# A minibinder for bacterial dihydrofolate reductase

The target is a bacterial dihydrofolate reductase, the enzyme that reduces dihydrofolate to tetrahydrofolate. The site is a cleft formed by strands, helices and loops, and the binder is a 63-residue protein with three helices. All structures and outcomes here are computational predictions, unconfirmed by experiment.

Target sequence: MAICMIAAVGKNLELGKGNDLIWHFKDDMAFFKETTMGSSVIMGRKTFESLPKALPRRKNIVITTRKDYEAEGATVVNSIENALKEVDSDNAFIIGGGDIYKQFLPMADKLYLTEIEADCDDAQVFFPAFNKDEYDKELLASYYDKGVHFSHICYTKNNN

Starting binder: MDKKKFFSPWFVYSLFALYDEWERIGKLDDPKEREEFKRFFEKYKGYFSNYPDDIEELERKLR

Modelled complex:
């Protein structure tokens, strides 16, 4: 089982501002779908509650310490360890939010990042800082859309 | 839907994913189900009015 994280980030690792996405691109939406399809996806409660429904054809696993929390279409667990026990695929994808990314980063095997060449001064949520020297970097694709350059990058943890 | 609810960066993507799943299983071929999805979309449309291209794209798919 590989622990993978997937996120779209700005130049300063910006994830979001308040209730809004900072950046949205059709090619990034396609990448998210193609990369996570058929795999278990792990998220925090707030991320799950922001979805209109559980993501189809992916096992949705929600981490929360709230007692008796019910999530239609998802498996509810109370810890990272229990989330990993519920994974039913070769790859598990952490899809947020910021606190969940931070907790999983030390054990992540791969980071699938959409690196957007823009910044947002009023961003409120950030992807955790990480040392790129600990990873082998692979450029998967590059795009220009809505006046912004962005790339799909896979960082694979070094075995050194 | 409460406007103070946090919206994940994946919200728009998840709405399109739901559309794609209903299309894949043939659910959108039924006019009743297609209208049901359209009502569901209209319920959430006001929550991401800052993304008019995404709204327009999904409206186009639902016609």
């Amino acid at each position: 089982m590989a622990i993978c994280m997937i996120a779209a980030v700005g130049k300063n690792l910006e994830l979001g501002k308040g209730n809004d996405l900072i950046w949205h691109f059709k090619d990034d939406m396609a990448f998210f779908k193609e990369t996570t399809m058929g795999s278990s996806v792990i998220m925090g409660r707030k991320t799950f509650e922001s979805l209109p429904k559980a993501l189809p054809r992916r096992k949705n696993i929600v981490i929360t310490t709230r007692k008796d929390y019910e999530a239609e279409g998802a498996t509810v667990v109370n810890s990272i360890e229990n989330a990993l026990k519920e994974v039913d695929s070769d790859n598990a994808f952490i899809i947020g939010g910021g606190d969940i990314y931070k907790q999983f980063l030390p054990m992540a095997d791969k980071l699938y990042l959409t690196e957007i060449e823009a910044d947002c001064d009023d961003a409120q949520v950030f992807f955790p800082a990480f040392n790129k020297d600990e990873y082998d970097k692979e450029l998967l694709a590059s795009y220009y859309d809505k006046g912004v350059h962005f790339s799909h990058i896979c960082y694979t943890k070094n075995n050194n | 839907m409460d406007k103070k609810k946090f919206f994940s960066p994946w919200f728009v993507y998840s709405l399109f994913a739901l559309y794609d799943e209903w299309e894949r299983i043939g659910k959108l071929d039924d006019p009743k189900e297609r209208e049901e999805f359209k009502r569901f979309f209209e319920k959430y449309k006001g929550y991401f009015s800052n993304y008019p291209d995404d709204i327009e794209e999904l409206e186009r798919k639902l016609r």

Replacements always refer to the binder. Each mutant is made from, and compared with, the current lead, which is the best design so far and initially the starting binder.

## The binder's opening loop and helices

Pro9Val + Glu57Leu is a poorer predicted binder than the start. It removes a rigid proline from the opening loop and a negative charge from helix 3. Neither design can be placed reliably on the target, so contacts cannot explain the difference.

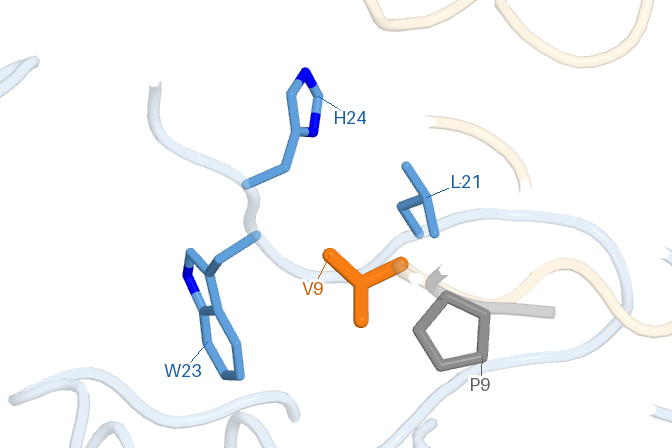
Pro9Val near target Leu21, Trp23 and His24, with the old side chain in gray, the new one in orange and target residues in blue. These views use one predicted model apiece and draw its polar contacts as dashes; the text goes by what most predictions agree on, which may be fewer bonds.

Met1Lys + Trp10Ile is predicted to impair binding. The first residue gains a charged side chain, and a large aromatic ring in helix 1 gives way to a smaller, branched group. The binding geometry remains uncertain, and either replacement could be responsible.

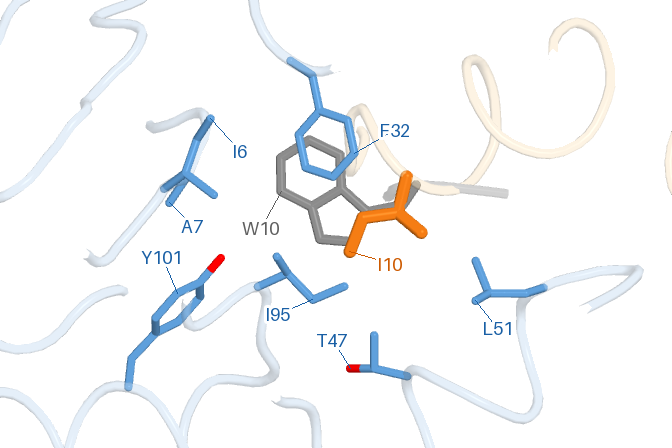
Trp10Ile among target residues including Ile6, Ala7, Phe32 and Ile95.

With Trp10Met + Asp53Gln, predicted binding is weaker. Methionine keeps position 10 hydrophobic but lacks the flat ring and its NH donor, while glutamine removes a charge from helix 3. Again there is no dependable complex to interpret.

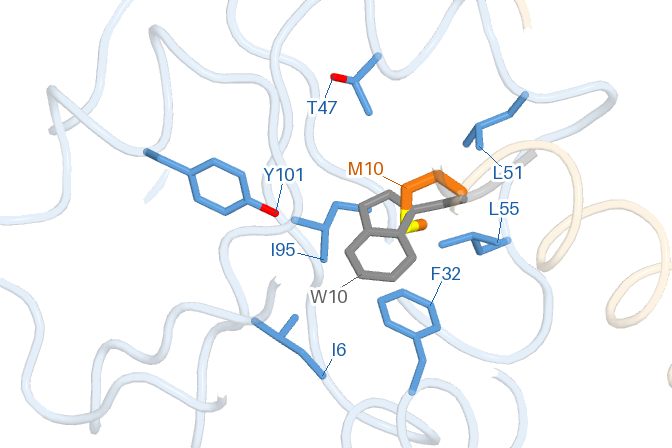
Trp10Met with target Ile6, Phe32, Leu51 and Ile95.

Lys4Phe + Ser8Asn + Tyr13Phe gives a predicted loss. Alongside two changes in the opening loop, position 13 keeps its ring but loses its hydroxyl. With the binder's placement unresolved, no particular contact can be blamed.

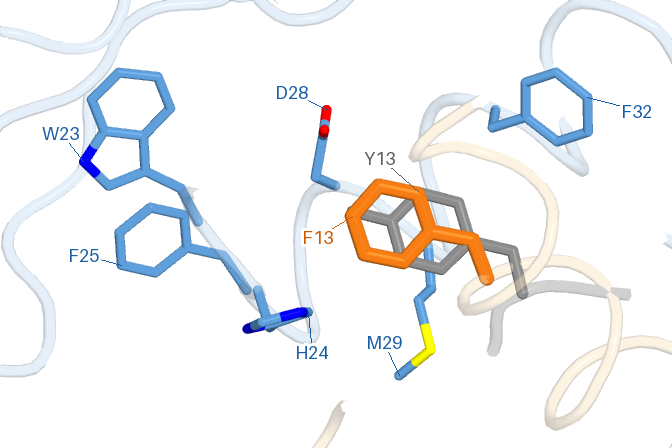
Tyr13Phe beside target His24, Phe25, Asp28, Met29 and Phe32.

Phe7Tyr + Phe40Asp + Asp54Asn is predicted to be damaging. The sharpest chemical change puts a charge in place of an aromatic ring in helix 2, but the complex is too uncertain to show whether that is the cause.

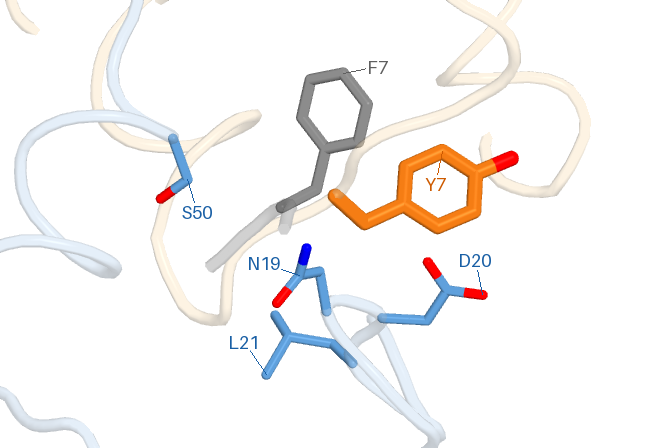
Phe7Tyr near target Asn19, Asp20, Leu21 and Ser50.

Pro9Val + Leu18Glu + Glu57Gln leaves predicted binding about the same, still without a well-defined orientation, and is not kept. Pro9Val has now appeared in both a losing and a neutral combination, which shows how little a group of replacements says about any one member.

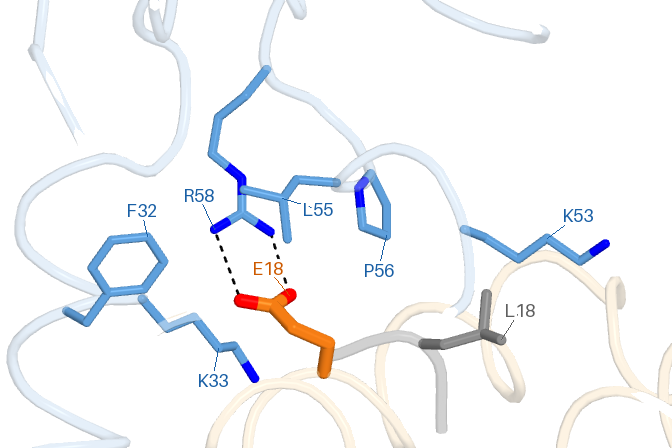
Leu18Glu with target Lys33, Lys53, Pro56 and Arg58.

Lys5Tyr + Trp10Tyr + Val12Asn is predicted to be tolerated, with no real change. Tyrosine may partly stand in for tryptophan as an aromatic hydrogen-bond donor, or the other replacements may offset a loss. There is no reliable geometry to decide the matter, and the start remains the current lead.

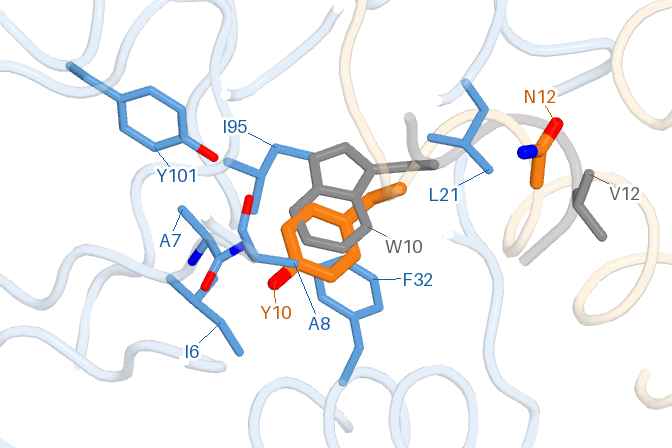
Trp10Tyr + Val12Asn with target Ile6, Ala8, Leu21, Phe32 and Ile95.

Trp10Phe + Phe16Gln is a poorer predicted binder. Both replacements reduce the aromatic surface of helix 1, although the binder's position is too doubtful to say what that surface would meet.

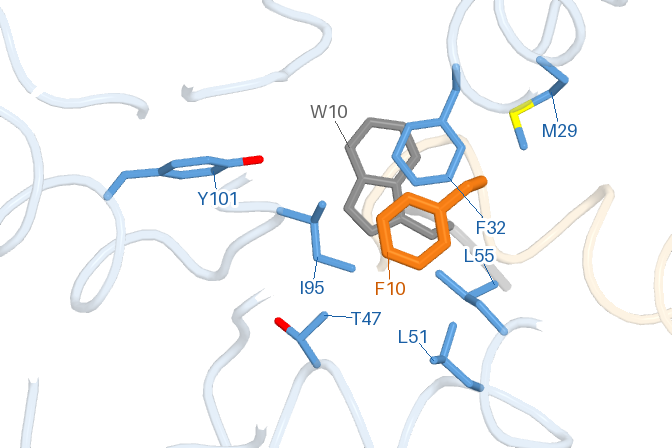
Trp10Phe near target Met29, Phe32, Leu51 and Ile95.

## The floor of the cleft and the Ser50 edge

Pro9Gln + Phe11Ser is predicted to improve binding and becomes the current lead, now with a complex defined well enough to read. Binder Gln9 hydrogen-bonds to the target's Ala8 backbone and to its Tyr101, while binder Ser11 bonds to both the backbone and side chain of target Ser50. Neither old side chain could form such bonds, so polar anchoring plausibly helps, though the credit cannot be divided between the two.

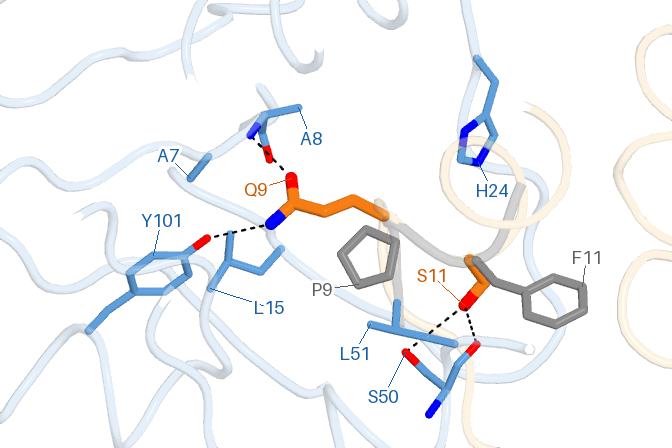
Pro9Gln + Phe11Ser with target Ala8, His24, Ser50 and Tyr101.

Asp2Asn + Trp10Phe weakens predicted binding. Position 2 makes no lasting contact in either form, which points toward position 10. There the binder's tryptophan lies against target Ile6, Ala7, Phe32 and Ile95 and hydrogen-bonds to the Ile95 backbone. Phenylalanine still meets Phe32 and Ile95 but loses the other contacts, probably because it is too short to fill the pocket and has no ring NH.

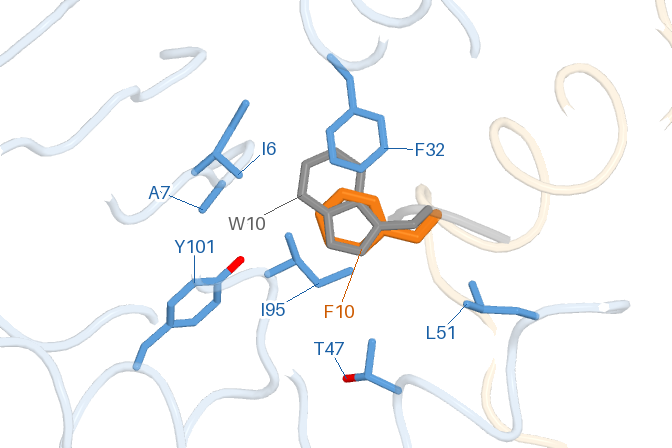
Trp10Phe among target Ile6, Ala7, Phe32, Ile95 and Tyr101.

## The wall around His24 and the adjoining pocket

Asp54Phe is a better predicted binder and is carried forward. The aspartate in helix 3 only grazes target His24 and Lys146, whereas phenylalanine rests against target His24, Phe25, Lys26 and Met29. Elsewhere, binder Phe6 meets target Ser50, binder Asp53 meets target Lys146, and the backbone of binder Gln9 hydrogen-bonds to target His24. As a single replacement, Asp54Phe owns this gain, most likely because the ring covers a largely nonpolar patch that a short carboxylate cannot use.

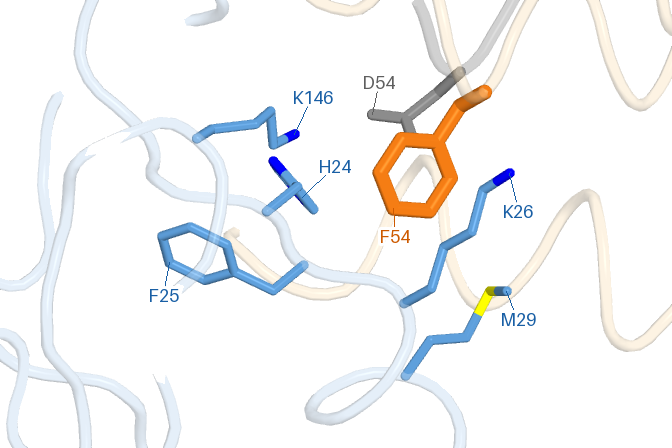
Asp54Phe beside target His24, Phe25, Lys26, Met29 and Lys146.

Gln9Pro + Trp10Arg + Tyr13Arg brings a large predicted loss, and the binder can no longer be placed with confidence. In the current lead, Tyr13 nestles among target His24, Asp28, Met29 and Phe32, hydrogen-bonding to Asp28 and the Phe25 backbone. The mutant exchanges both this ring and Trp10 for flexible, charged chains and also gives up the Gln9 amide. Any or all of these could unseat it.

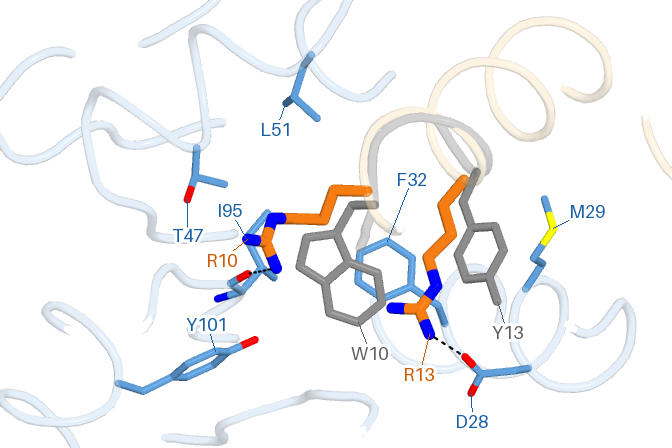
Trp10Arg + Tyr13Arg with target Asp28, Met29, Phe32 and Ile95.

Phe40Ile + Tyr51Glu is predicted to be advantageous, and both replacements enter the current lead. Binder Tyr51, in the loop before helix 3, contacts target Ile22 and His24 and bonds to the Ile22 backbone. Glutamate gives up Ile22 but stays against His24, adding a hydrogen bond to it and a salt bridge to target Lys146. In helix 2, Phe40 leans on target Lys53, while isoleucine only brushes that residue and neighboring Pro52. Binder Trp22 picks up contact with Lys53, and binder Glu21 loses its packing against target Arg57. The new charge pair is an appealing explanation, but it is not tested alone.

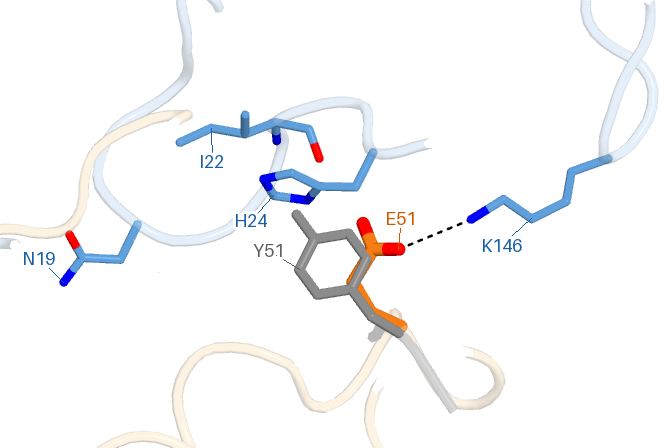
Tyr51Glu with target Asn19, Ile22, His24 and Lys146.

## Helix 1 along the cleft

Ser8Asp + Leu15Trp + Ala17Phe is predicted to be severely damaging and leaves the binding geometry unresolved. In the current lead, Ser8 hydrogen-bonds to target Ser50, Leu15 rests on target Pro52, and Ala17 lies just within reach of target Pro56 and Arg58. A charge at position 8 may disturb the hydrogen bond, and the two bulky rings may keep helix 1 from settling against the target.

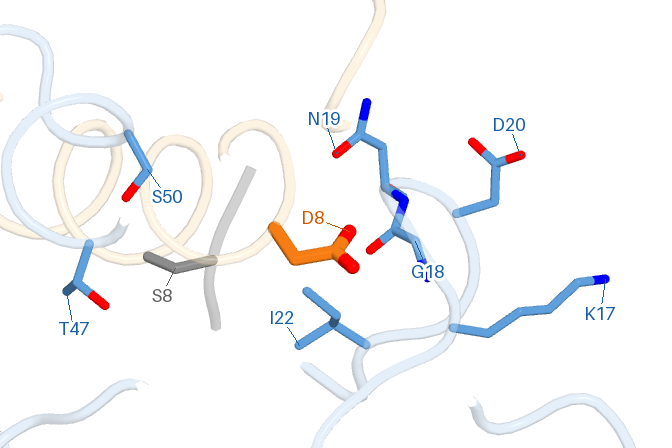
Ser8Asp, with the mutant superimposed on the earlier design's pose, near target Gly18, Asn19, Asp20, Thr47 and Ser50.

Gln9Arg + Tyr13Asn is a far poorer predicted binder, with no trustworthy placement. Arginine brings extra length and a charge to the space where glutamine bonds to target Ala8 and Tyr101. Asparagine is probably too short to reproduce either the tyrosine's ring packing or its bond to target Asp28. The two effects cannot be separated.

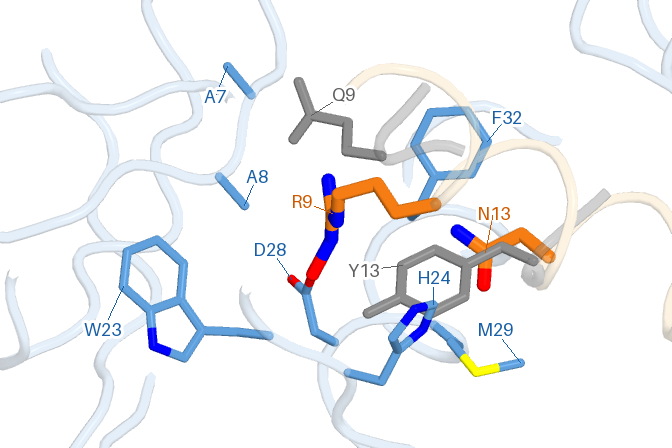
Gln9Arg + Tyr13Asn with target Ala8, His24, Asp28, Met29 and Phe32.

With Ser11Met + Ser14Gly + Phe16His, predicted binding is stronger, and this mutant becomes the current lead. Methionine trades the serine's hydrogen bonds to target Ser50 for packing against the same residue. Ser14 sits against target Leu51, whereas glycine only skims target Leu51, Pro52 and Leu55. Histidine preserves the contact that Phe16 makes with target Met29.

The opening loop also gains contacts, with binder Phe6, Phe7 and Ser8 meeting target Glu49, Gly18 and Thr47, respectively. Meanwhile, binder Gln9 loses its bond to target Tyr101, and binder Asp53 its packing against target Lys146. Removing the side chain at position 14 may let the binder settle differently, though no replacement is isolated. Evidently the Ser11 hydrogen bonds are dispensable in this setting.

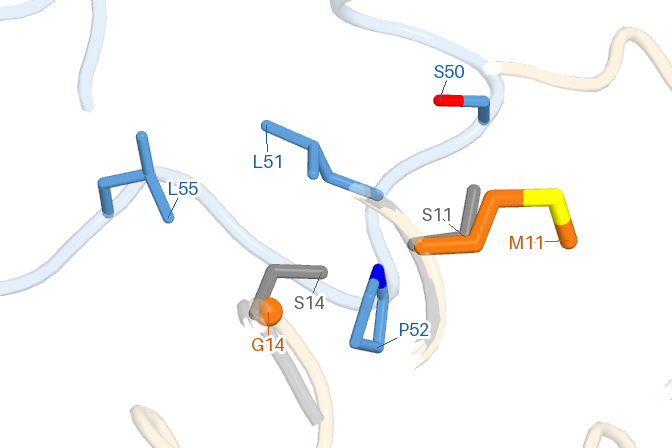
Ser11Met + Ser14Gly beside target Ser50, Leu51, Pro52 and Leu55.

Gln9Tyr + Leu15Lys is predicted to impair binding greatly, and the complex becomes uncertain. In the current lead, Gln9 fits against target Ala8 and Leu21 while bonding to the Ala8 backbone, an arrangement that a broad, rigid ring may be unable to match. Lysine also brings a charge to the nonpolar contact between binder Leu15 and target Pro52, so both replacements are plausible causes.

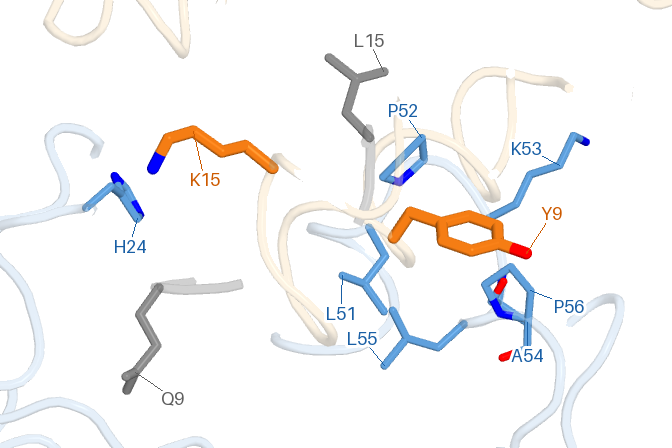
Gln9Tyr + Leu15Lys, overlaid on the earlier design's pose, with target His24, Leu51, Pro52 and Lys53.

Trp10Arg + Ala17Glu + Glu51Tyr gives a large predicted loss, although its contacts can still be read. Arginine hydrogen-bonds to target Tyr101 and the backbones of Ile6 and Ile95, and lies against target Phe32 and Thr47, but it loses the tryptophan's packing with Ile6, Ala7 and Ile95. Where Ala17 hardly reaches the target, glutamate contacts target Lys33 and forms a salt bridge with target Arg58. Tyr51 meets target Leu21 and His24 and regains its bond to the Ile22 backbone, at the cost of the His24 hydrogen bond and the Lys146 salt bridge.

Elsewhere, binder Asp20 pairs with target Lys33, binder Gln9 switches from the backbone of target Ala8 to that of Trp23, and the opening loop loses packing against target Glu49 and Thr47. The likely lesson is that new polar contacts do not repay burying a charge in a mostly hydrophobic pocket, though the other two replacements may share the blame.

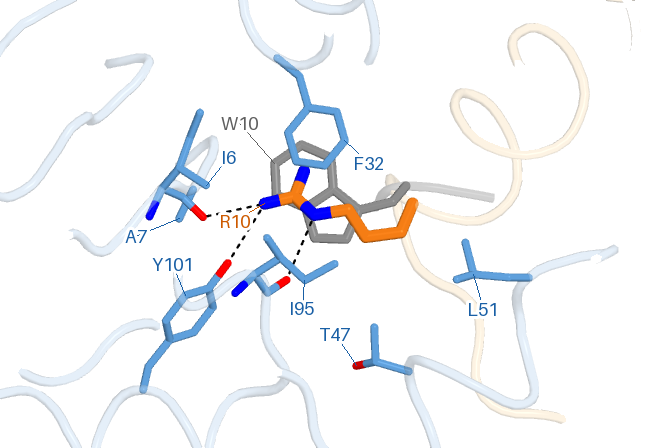
Trp10Arg among target Ile6, Ala7, Phe32, Thr47, Ile95 and Tyr101.

## The whole interface

The best design carries Pro9Gln + Phe11Met + Ser14Gly + Phe16His + Phe40Ile + Tyr51Glu + Asp54Phe. It is a far better predicted binder than the start, and its interface is modelled with confidence.

Final binder: MDKKKFFSQWMVYGLHALYDEWERIGKLDDPKEREEFKRIFEKYKGYFSNEPDFIEELERKLR

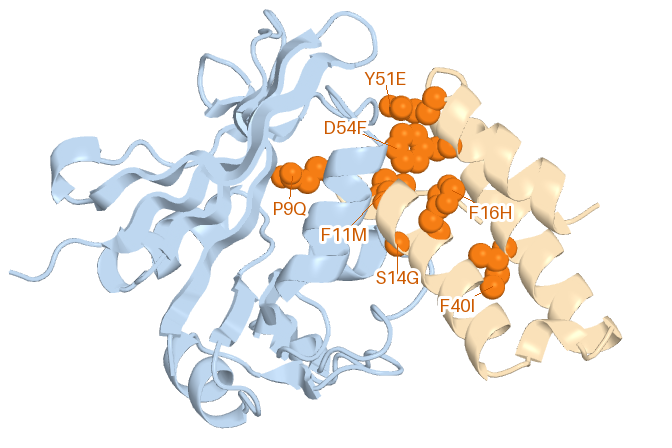
The final complex, with the target in pale blue, the binder in pale orange and the side chains that differ from the start as orange spheres.

The predictions favor a binder anchored where the opening loop runs into helix 1. Position 10 suits tryptophan, which fills the pocket of target Ile6, Ala7, Phe32 and Ile95 while bonding to its backbone. Position 13 suits tyrosine, with its ring against target Met29 and Phe32 and its hydroxyl toward target Asp28. Position 9 suits glutamine, a neutral amide that reaches the backbone of target Ala8. These preferences are inferred from contacts and combined replacements.

The cleanest evidence is for phenylalanine at binder position 54, covering target His24, Phe25, Lys26 and Met29. Around it, acidic side chains complement the target's basic rim: binder Glu51 and Asp53 pair with target Lys146, and binder Glu57 with target Lys26. Along the target's Ser50 to Lys53 stretch, the favored combination has nonpolar Met11, Leu15, Leu18 and Trp22, with little bulk at position 14.

The predictions argue against charge or smaller nonpolar side chains at position 10, against giving up the tyrosine at 13, and against arginine or tyrosine at 9. They also disfavor combinations that add charge at 8 or 15, or large rings at 15 and 17. Overall, they favor closely fitted, uncharged side chains inside the cleft, with salt bridges kept to its rim.